Client: Which surface does this antibody Fv cover on UPF0352 protein MS1910, from Pasteurellaceae?

The target is: MAINSKYQDKQVDEILKDIIEVLEKHKAPVDLSLVVLGNMVTNLLTSSVGANQRTVLAQAFSDALLNSVKTKHH

The starting design is: VH: QVQLQESGPGLVKPSETLSLTCTVSGFFNDGVFFHWVRQAPGKGLEWLGVIHKSGATYYNTPFTSRLTISVDTSKNQFSLKLSSVTAADTAVYYCARDELPLEAHWGQGTLVTVSS VL: EIVLTQSPDFQSVTPKEKVTITCRASQSVGKFLHWYQQKPDQSPKLLIKHASTLQSGIPSRFSGSGSGTDFTLTINSLEAEDAATYYCQQDYSSDTTFGQGTKLEIK

Folding the sequences together gives this model.
């Protein structure tokens, strides 16, 4: 997903690899994997982010996801 | 070293639009939010609203009909417009940068007086 | 609207004494309660986030406690530089609100 962040691509890729390995270990199909990842995003926002930033960040996240899916297929 | 500086007219006539700009230095990333907060002389703090660099906003409910917050990422600026001002809008206006989970930096504030 | 009521409104205190400021929310805000310090003619400064987490760079004499509706800011061994107005702030609701402030002066 194309969210601008202060973190290096290598750090992100290492964490992403570990998460993918967990999903593969459980043999999670795409629909289950999306449920798990969606719940993780929701839990991070609700436990750590105030309500007005939560709504704004959720919108920004959704817009970035949509844009990433369109851009990477081209 | 994040720095914020408010700029704009210090005097605004009643019924007109108060307009301020905040210029932000420092790293600009997706976990950063920009706020406007004001403080009437001798009074407490009042939160106005928040904007993300994507343009997504939320305004404090009493201000939804009068407040516009916008961002210009190419200039590292975000702005405030408050329409139909009265003497009750006289205050020091602060801009602030908030980086998640919560790391806040504030500008010095600028006094805006609403007077005829 | 979630109303935050601070107590006391004003306190004159002697250096090195312990100071306690309370914040009561009109409904539960969980741990989404933060404390700011504002010295005269300065912008607010974050002291405590999420009820009890000390912000980086803030002296350890500051601490926060509470959850739900009742919160406390404590200054152990007050310093002269702590003369300021203190605000609690909640961001549990979408309309963020501040308490009315507690002004501390040094005797």
């Amino acid at each position: 997903m194309a969210i601008n962040s202060k973190y290096q691509d290598k750090q992100v890729d290492e964490i992403l690899k570990d998460i993918i390995e967990v999903l593969e270990k459980h043999k999670a199909p795409v629909d289950l994997s999306l449920v798990v990842l969606g719940n993780m995003v929701t839990n991070l926002l609700t436990s750590s982010v105030g309500a007005n930033q939560r709504t704004v960040l959720a919108q920004a996240f959704s817009d970035a996801l949509l844009n990433s899916v369109k851009t990477k297929h081209h | 070293q994040v720095q914020l500086q408010e700029s704009g007219p210090g005097l605004v006539k009643p019924s007109e639009t108060l307009s301020l700009t905040c210029t932000v230095s420092g790293f600009f990333n997706d976990g950063v939010f920009f706020h406007w907060v004001r403080q009437a002389p001798g009074k407490g703090l009042e939160w106005l609203g928040v904007i993300h660099k994507s343009g997504a906003t939320y305004y404090n409910t009493p201000f939804t009909s009068r407040l516009t917050i916008s961002v210009d990422t190419s200039k590292n600026q975000f702005s405030l417009k408050l329409s139909s001002v009265t003497a009750a809008d006289t205050a020091v206006y602060y801009c602030a940068r908030d980086e998640l989970p919560l790391e806040a930096h504030w500008g010095q504030g600028t006094l805006v007086t609403v007077s005829s | 609207e979630i109303v935050l009521t601070q107590s006391p409104d004003f306190q004159s205190v002697t250096p090195k004494e312990k100071v306690t400021i309370t914040c009561r929310a009109s409904q539960s805000v969980g741990k989404f309660l933060h404390w700011y310090q504002q010295k005269p003619d300065q912008s607010p400064k974050l002291l405590i986030k999420h009820a009890s987490t000390l912000q980086s760079g803030i002296p350890s004499r500051f601490s926060g406690s509470g959850s739900g509706t009742d919160f406390t800011l404590t200054i152990n061994s007050l310093e002269a530089e702590d003369a300021a107005t203190y605000y609690c702030q909640q961001d549990y609701s979408s309309d963020t609100t501040f308490g009315q402030g507690t002004k501390l002066e040094i005797k």

Consultant: It covers a mostly helical patch, with polar N52 and Q53 beside hydrophobic V49, V56 and L57, and reaches K6 in the N-terminal loop. Binder residues carry HC or LC for heavy or light chain, unprefixed residues are the target's, and numbering is sequential along each chain. Every structure and outcome here is a model's prediction, not a laboratory measurement.

Client: What does HC D30F do?

Consultant: The aspartate, in CDR-H1, only grazes I3, N4 and L57. Replacing it is predicted to boost binding, so this design becomes the baseline, the best so far, on which the next step builds. Phenylalanine rests against I3, L57, A60 and F61, and its backbone hydrogen-bonds to that of N4. This hydrophobic cluster probably suits a ring better than a charge, which is costly to bury.

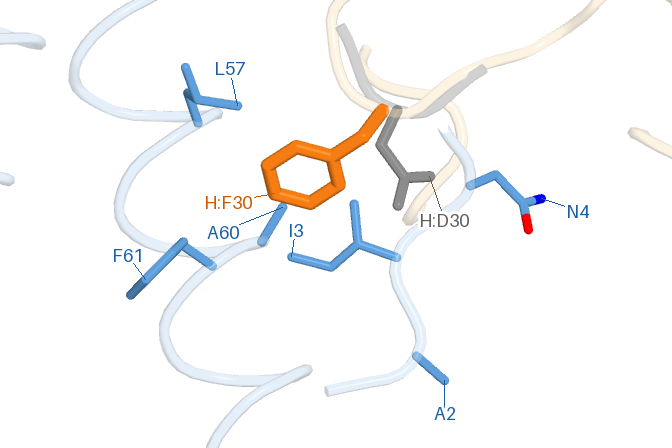
HC D30F, old side chain gray and new orange, with target I3, N4, L57, A60 and F61 in blue. These views use one predicted model apiece and draw its polar contacts as dashes; the description keeps to bonds found in a majority of the models.

Client: And HC A56H?

Consultant: This CDR-H2 alanine touches V56 and Q59. By the model, the variant is more likely to bind, and it is kept. Histidine lies against Q59 and A60 and hydrogen-bonds to Q59 and D63, apparently engaging polar partners that a methyl group cannot.

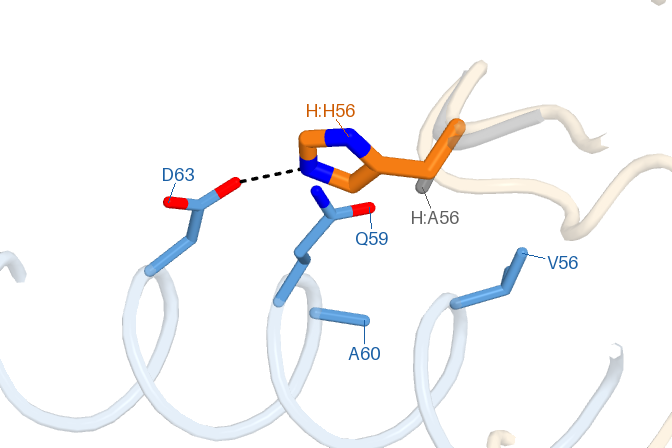
HC A56H beside target V56, Q59, A60 and D63.

Client: What about HC F30I, HC V50H, HC T57L and LC Y92I together?

Consultant: HC F30 occupies the hydrophobic cluster and HC V50 meets N52, while HC T57 and LC Y92 skim V56 and A51, respectively. This step is predicted to diminish binding sharply, so the baseline stays. The model cannot place the variant with confidence, leaving no contacts to explain the drop.

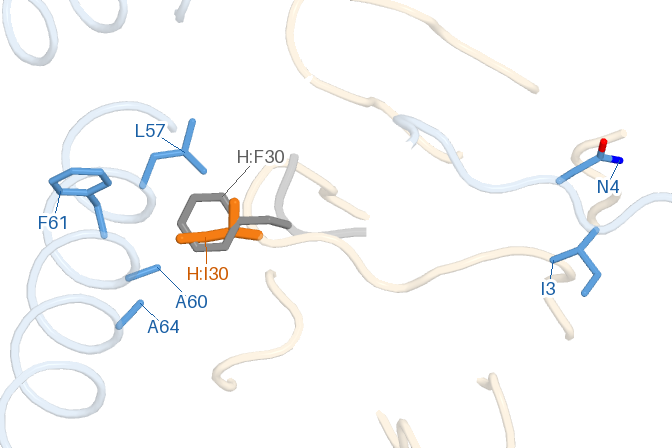
HC F30I with target I3, L57, A60 and F61.

Client: Suppose HC F30H comes with HC V50I?

Consultant: The old residues again contact the cluster and N52. The pair is far less likely to bind, by the model, and is dropped. Histidine retains only I3, isoleucine touches N52 and Q53, and packing disappears between HC N29 and K6 and between HC H35 and Q53. A polar ring leaving the cluster poorly filled is a plausible cause, though neither substitution is isolated.

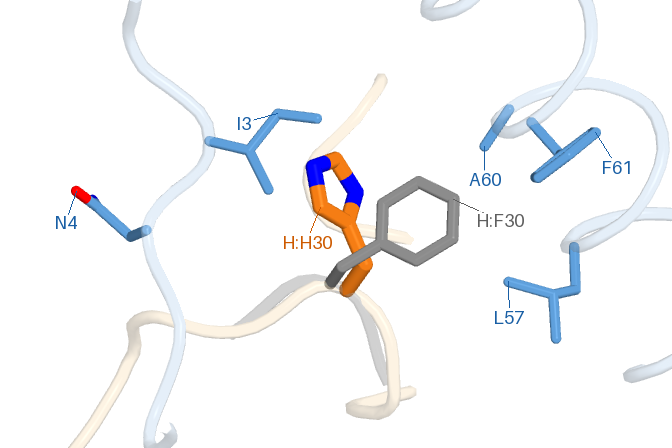
HC F30H near target I3, N4, L57, A60 and F61.

Client: How do HC G31F and HC D98V fare?

Consultant: The glycine has no consistent contact, while the CDR-H3 aspartate hydrogen-bonds to Q53. Together they are predicted to boost binding, and both enter the baseline. Phenylalanine covers I3 and S5, and N4 gains hydrogen bonds with HC F28, HC F30 and HC K53. Valine hardly reaches Q53, and K6 loses its packing with HC N29 and its salt bridge with HC E99. A closer hold on I3 through S5 may outweigh those losses, but the credit cannot be divided.

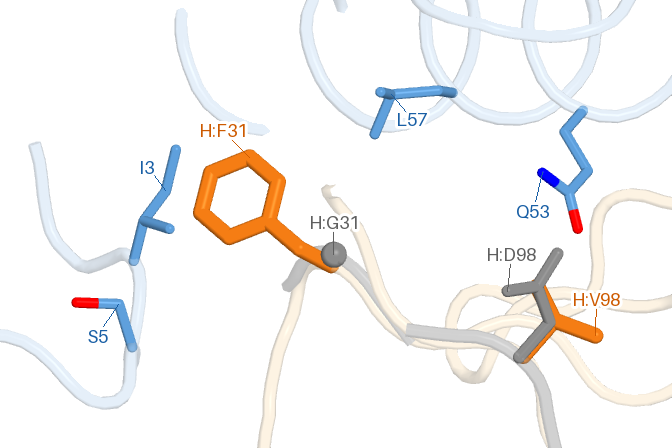
HC G31F and HC D98V with target I3, S5, Q53 and L57.

Client: What happens with HC N29D?

Consultant: The asparagine brushes N4, S5 and K6. Predicted binding is about the same, so the baseline stands. Aspartate hydrogen-bonds to the K6 backbone while HC F30 loses one bond to N4, possibly an even trade.

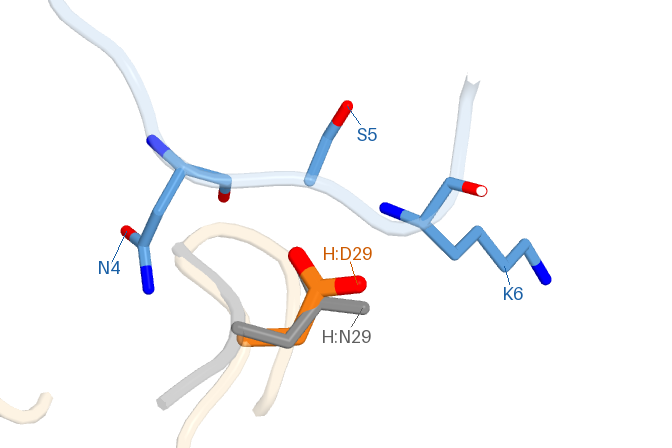
HC N29D alongside target N4, S5 and K6.

Client: And HC N29S?

Consultant: Replacing the same lightly engaged asparagine leaves modelled binding essentially level, and serine is not adopted. It sits against S5, which seems to add little.

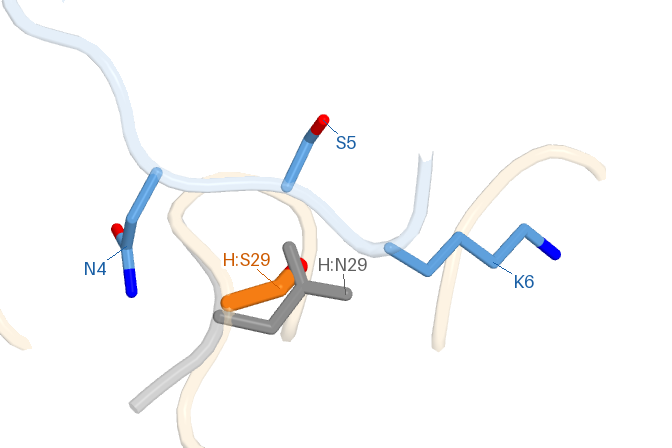
HC N29S alongside target N4, S5 and K6.

Client: What of HC F30I, HC F33M, HC H56N and LC S93Y?

Consultant: HC F30 fills the cluster, HC F33 touches Q53, V56 and L57, HC H56 bonds to Q59 and D63, and LC S93 grazes A51 and N52. The model finds this combination much less likely to bind, and it is discarded. Isoleucine keeps only A60 and asparagine only V56, whereas methionine and tyrosine match their predecessors' contacts. N4 also loses hydrogen bonds, although the K6 salt bridge returns. The losses at HC positions 30 and 56 are the likeliest causes.

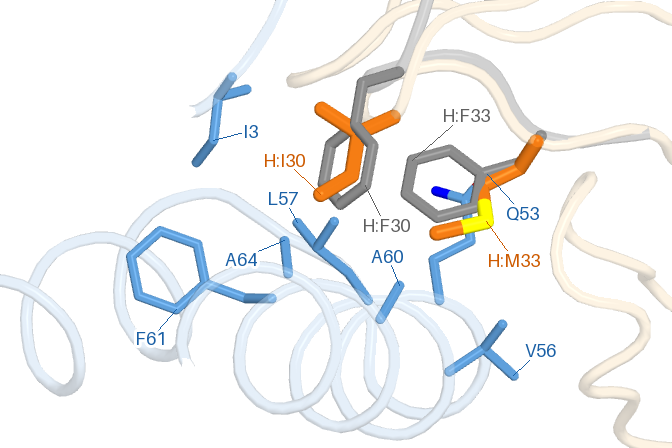
HC F30I and HC F33M with target I3, Q53, V56, L57, A60 and F61.

Client: How about HC F28I, HC N29D, LC K31N and LC S94H?

Consultant: HC F28 and LC S94 make backbone hydrogen bonds with N4 and N52, respectively. HC N29 skims the N-terminal loop, and LC K31 has no lasting contact. This step is predicted to boost binding, and all four are carried forward.

Both backbone bonds survive, and LC N31 still has no steady partner. HC D29 lies against N4 and S5 and bonds to the K6 backbone, while LC H94 adds A51 packing and a hydrogen bond to T55. HC F31 releases S5, but HC F27 settles on S5 and K6, and HC L100 gains a backbone bond with K6. Since HC N29D alone changes little, the benefit presumably needs at least one of its companions.

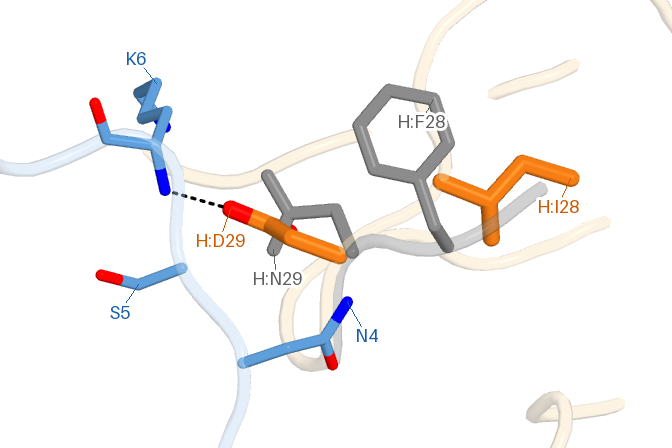
HC N29D and HC F28I beside target N4, S5 and K6.

Client: What does HC F31W change?

Consultant: In this baseline, the phenylalanine touches I3 and L57. Tryptophan is predicted to diminish binding and is not kept. It holds both contacts and adds F61, but HC D29 no longer packs against N4. The larger ring may disturb the neighbouring loop.

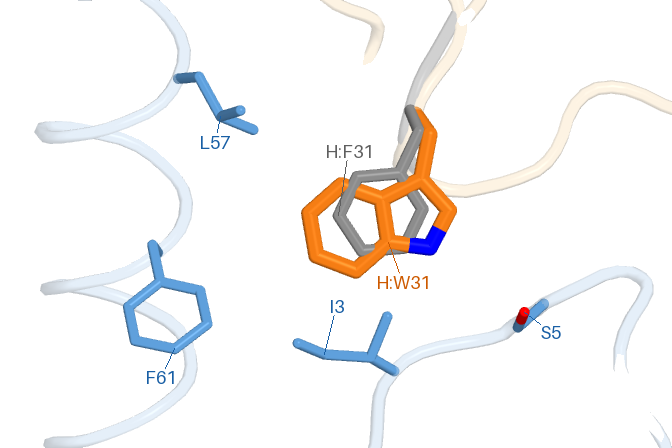
HC F31W among target I3, S5, L57 and F61.

Client: And LC H94V?

Consultant: The CDR-L3 histidine contacts A51, N52 and T55. By the model, valine is about as likely to bind, so histidine stays. Only the T55 hydrogen bond goes, suggesting it matters little.

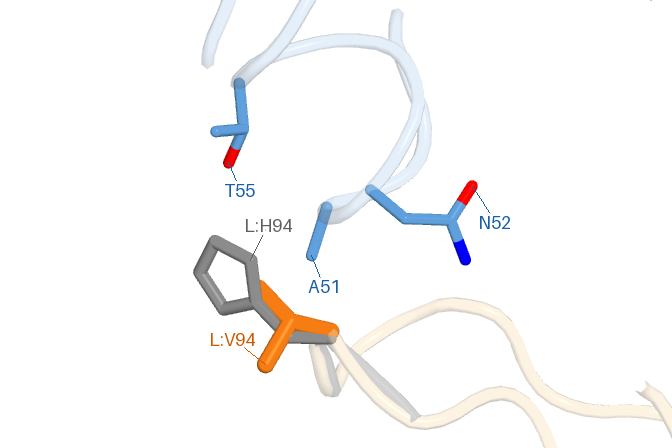
LC H94V with target A51, N52 and T55.

Client: What about LC H94D?

Consultant: Starting from those same three contacts, predicted binding hardly moves, and the baseline holds. Aspartate retains just the backbone bond with N52. Every residue tried here makes that bond, which may explain the tolerance.

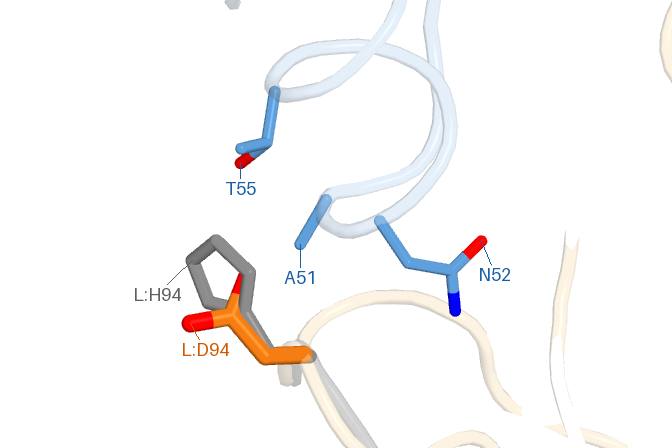
LC H94D with target A51, N52 and T55.

Client: How does HC D29H compare?

Consultant: The aspartate touches N4 and S5 and bonds to the K6 backbone. No clear change in binding is predicted, so it remains. Histidine keeps only S5, and K6 loses contacts with HC F27 and HC L100. The contacts do not explain why this costs so little.

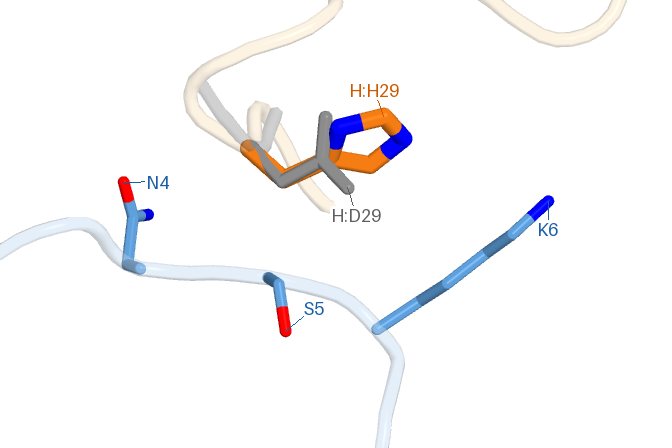
HC D29H near target N4, S5 and K6.

Client: And HC H52Y?

Consultant: This CDR-H2 histidine rests on V56 and A60. With tyrosine, the model rates the design less likely to bind, so it is set aside. Both contacts persist and the K6 salt bridge returns, but HC H56 loses Q59 and HC D29 loses its K6 bond. The extra bulk may shift the surrounding interface.

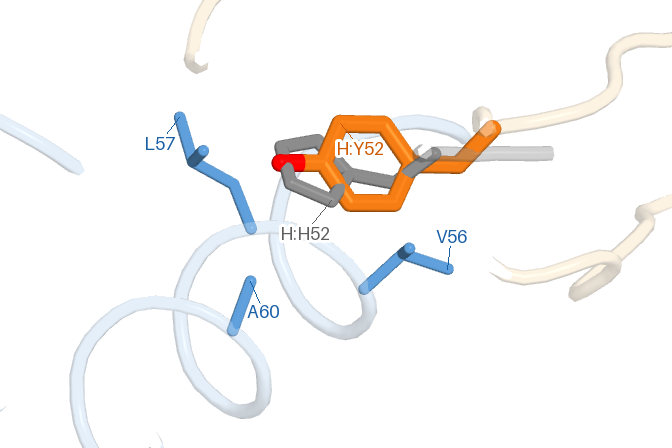
HC H52Y beside target V56, L57 and A60.

Client: What comes of HC T57L with LC Y92V?

Consultant: The originals only brush V56 and A51, respectively. Predicted binding is much the same, and neither substitution is adopted. The replacements touch just as lightly, probably because both positions are peripheral.

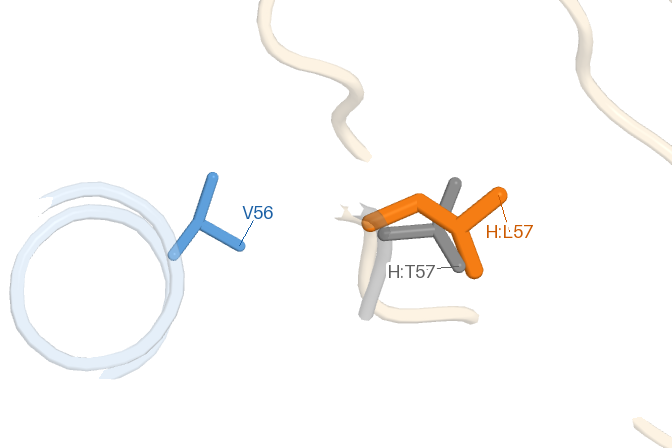
HC T57L next to target V56.

Client: Which design is best overall?

Consultant: It carries HC F28I, HC N29D, HC D30F, HC G31F, HC A56H, HC D98V, LC K31N and LC S94H. By the model, it is far more likely to bind than the start, and its interface is confidently predicted.

Its sequence is: VH: QVQLQESGPGLVKPSETLSLTCTVSGFIDFFVFFHWVRQAPGKGLEWLGVIHKSGHTYYNTPFTSRLTISVDTSKNQFSLKLSSVTAADTAVYYCARVELPLEAHWGQGTLVTVSS VL: EIVLTQSPDFQSVTPKEKVTITCRASQSVGNFLHWYQQKPDQSPKLLIKHASTLQSGIPSRFSGSGSGTDFTLTINSLEAEDAATYYCQQDYSHDTTFGQGTKLEIK

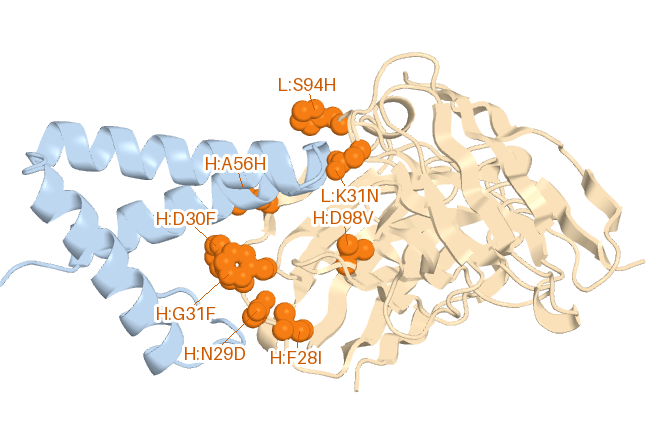
The whole final complex, target pale blue and binder pale orange, with side chains that differ from the start as orange spheres.

Client: So what does this target want from a binder?

Consultant: The predictions favor phenylalanine at HC 30 against I3, L57, A60 and F61, and histidine at HC 56 reaching Q59 and D63. They also favor a CDR-H1 that follows the target's N-terminal loop through backbone hydrogen bonds, with HC F31 covering I3. HC F33 and HC H35 meet Q53, and HC W47, HC Y58 and LC T96 surround N52, though no step tests these individually. HC 29 and LC 94 accept varied side chains, and the K6 salt bridge appears dispensable.

The predictions argue against enlarging HC F31 to tryptophan or HC H52 to tyrosine. Replacing HC F30 looks riskiest: every large drop includes that change, although always alongside other substitutions.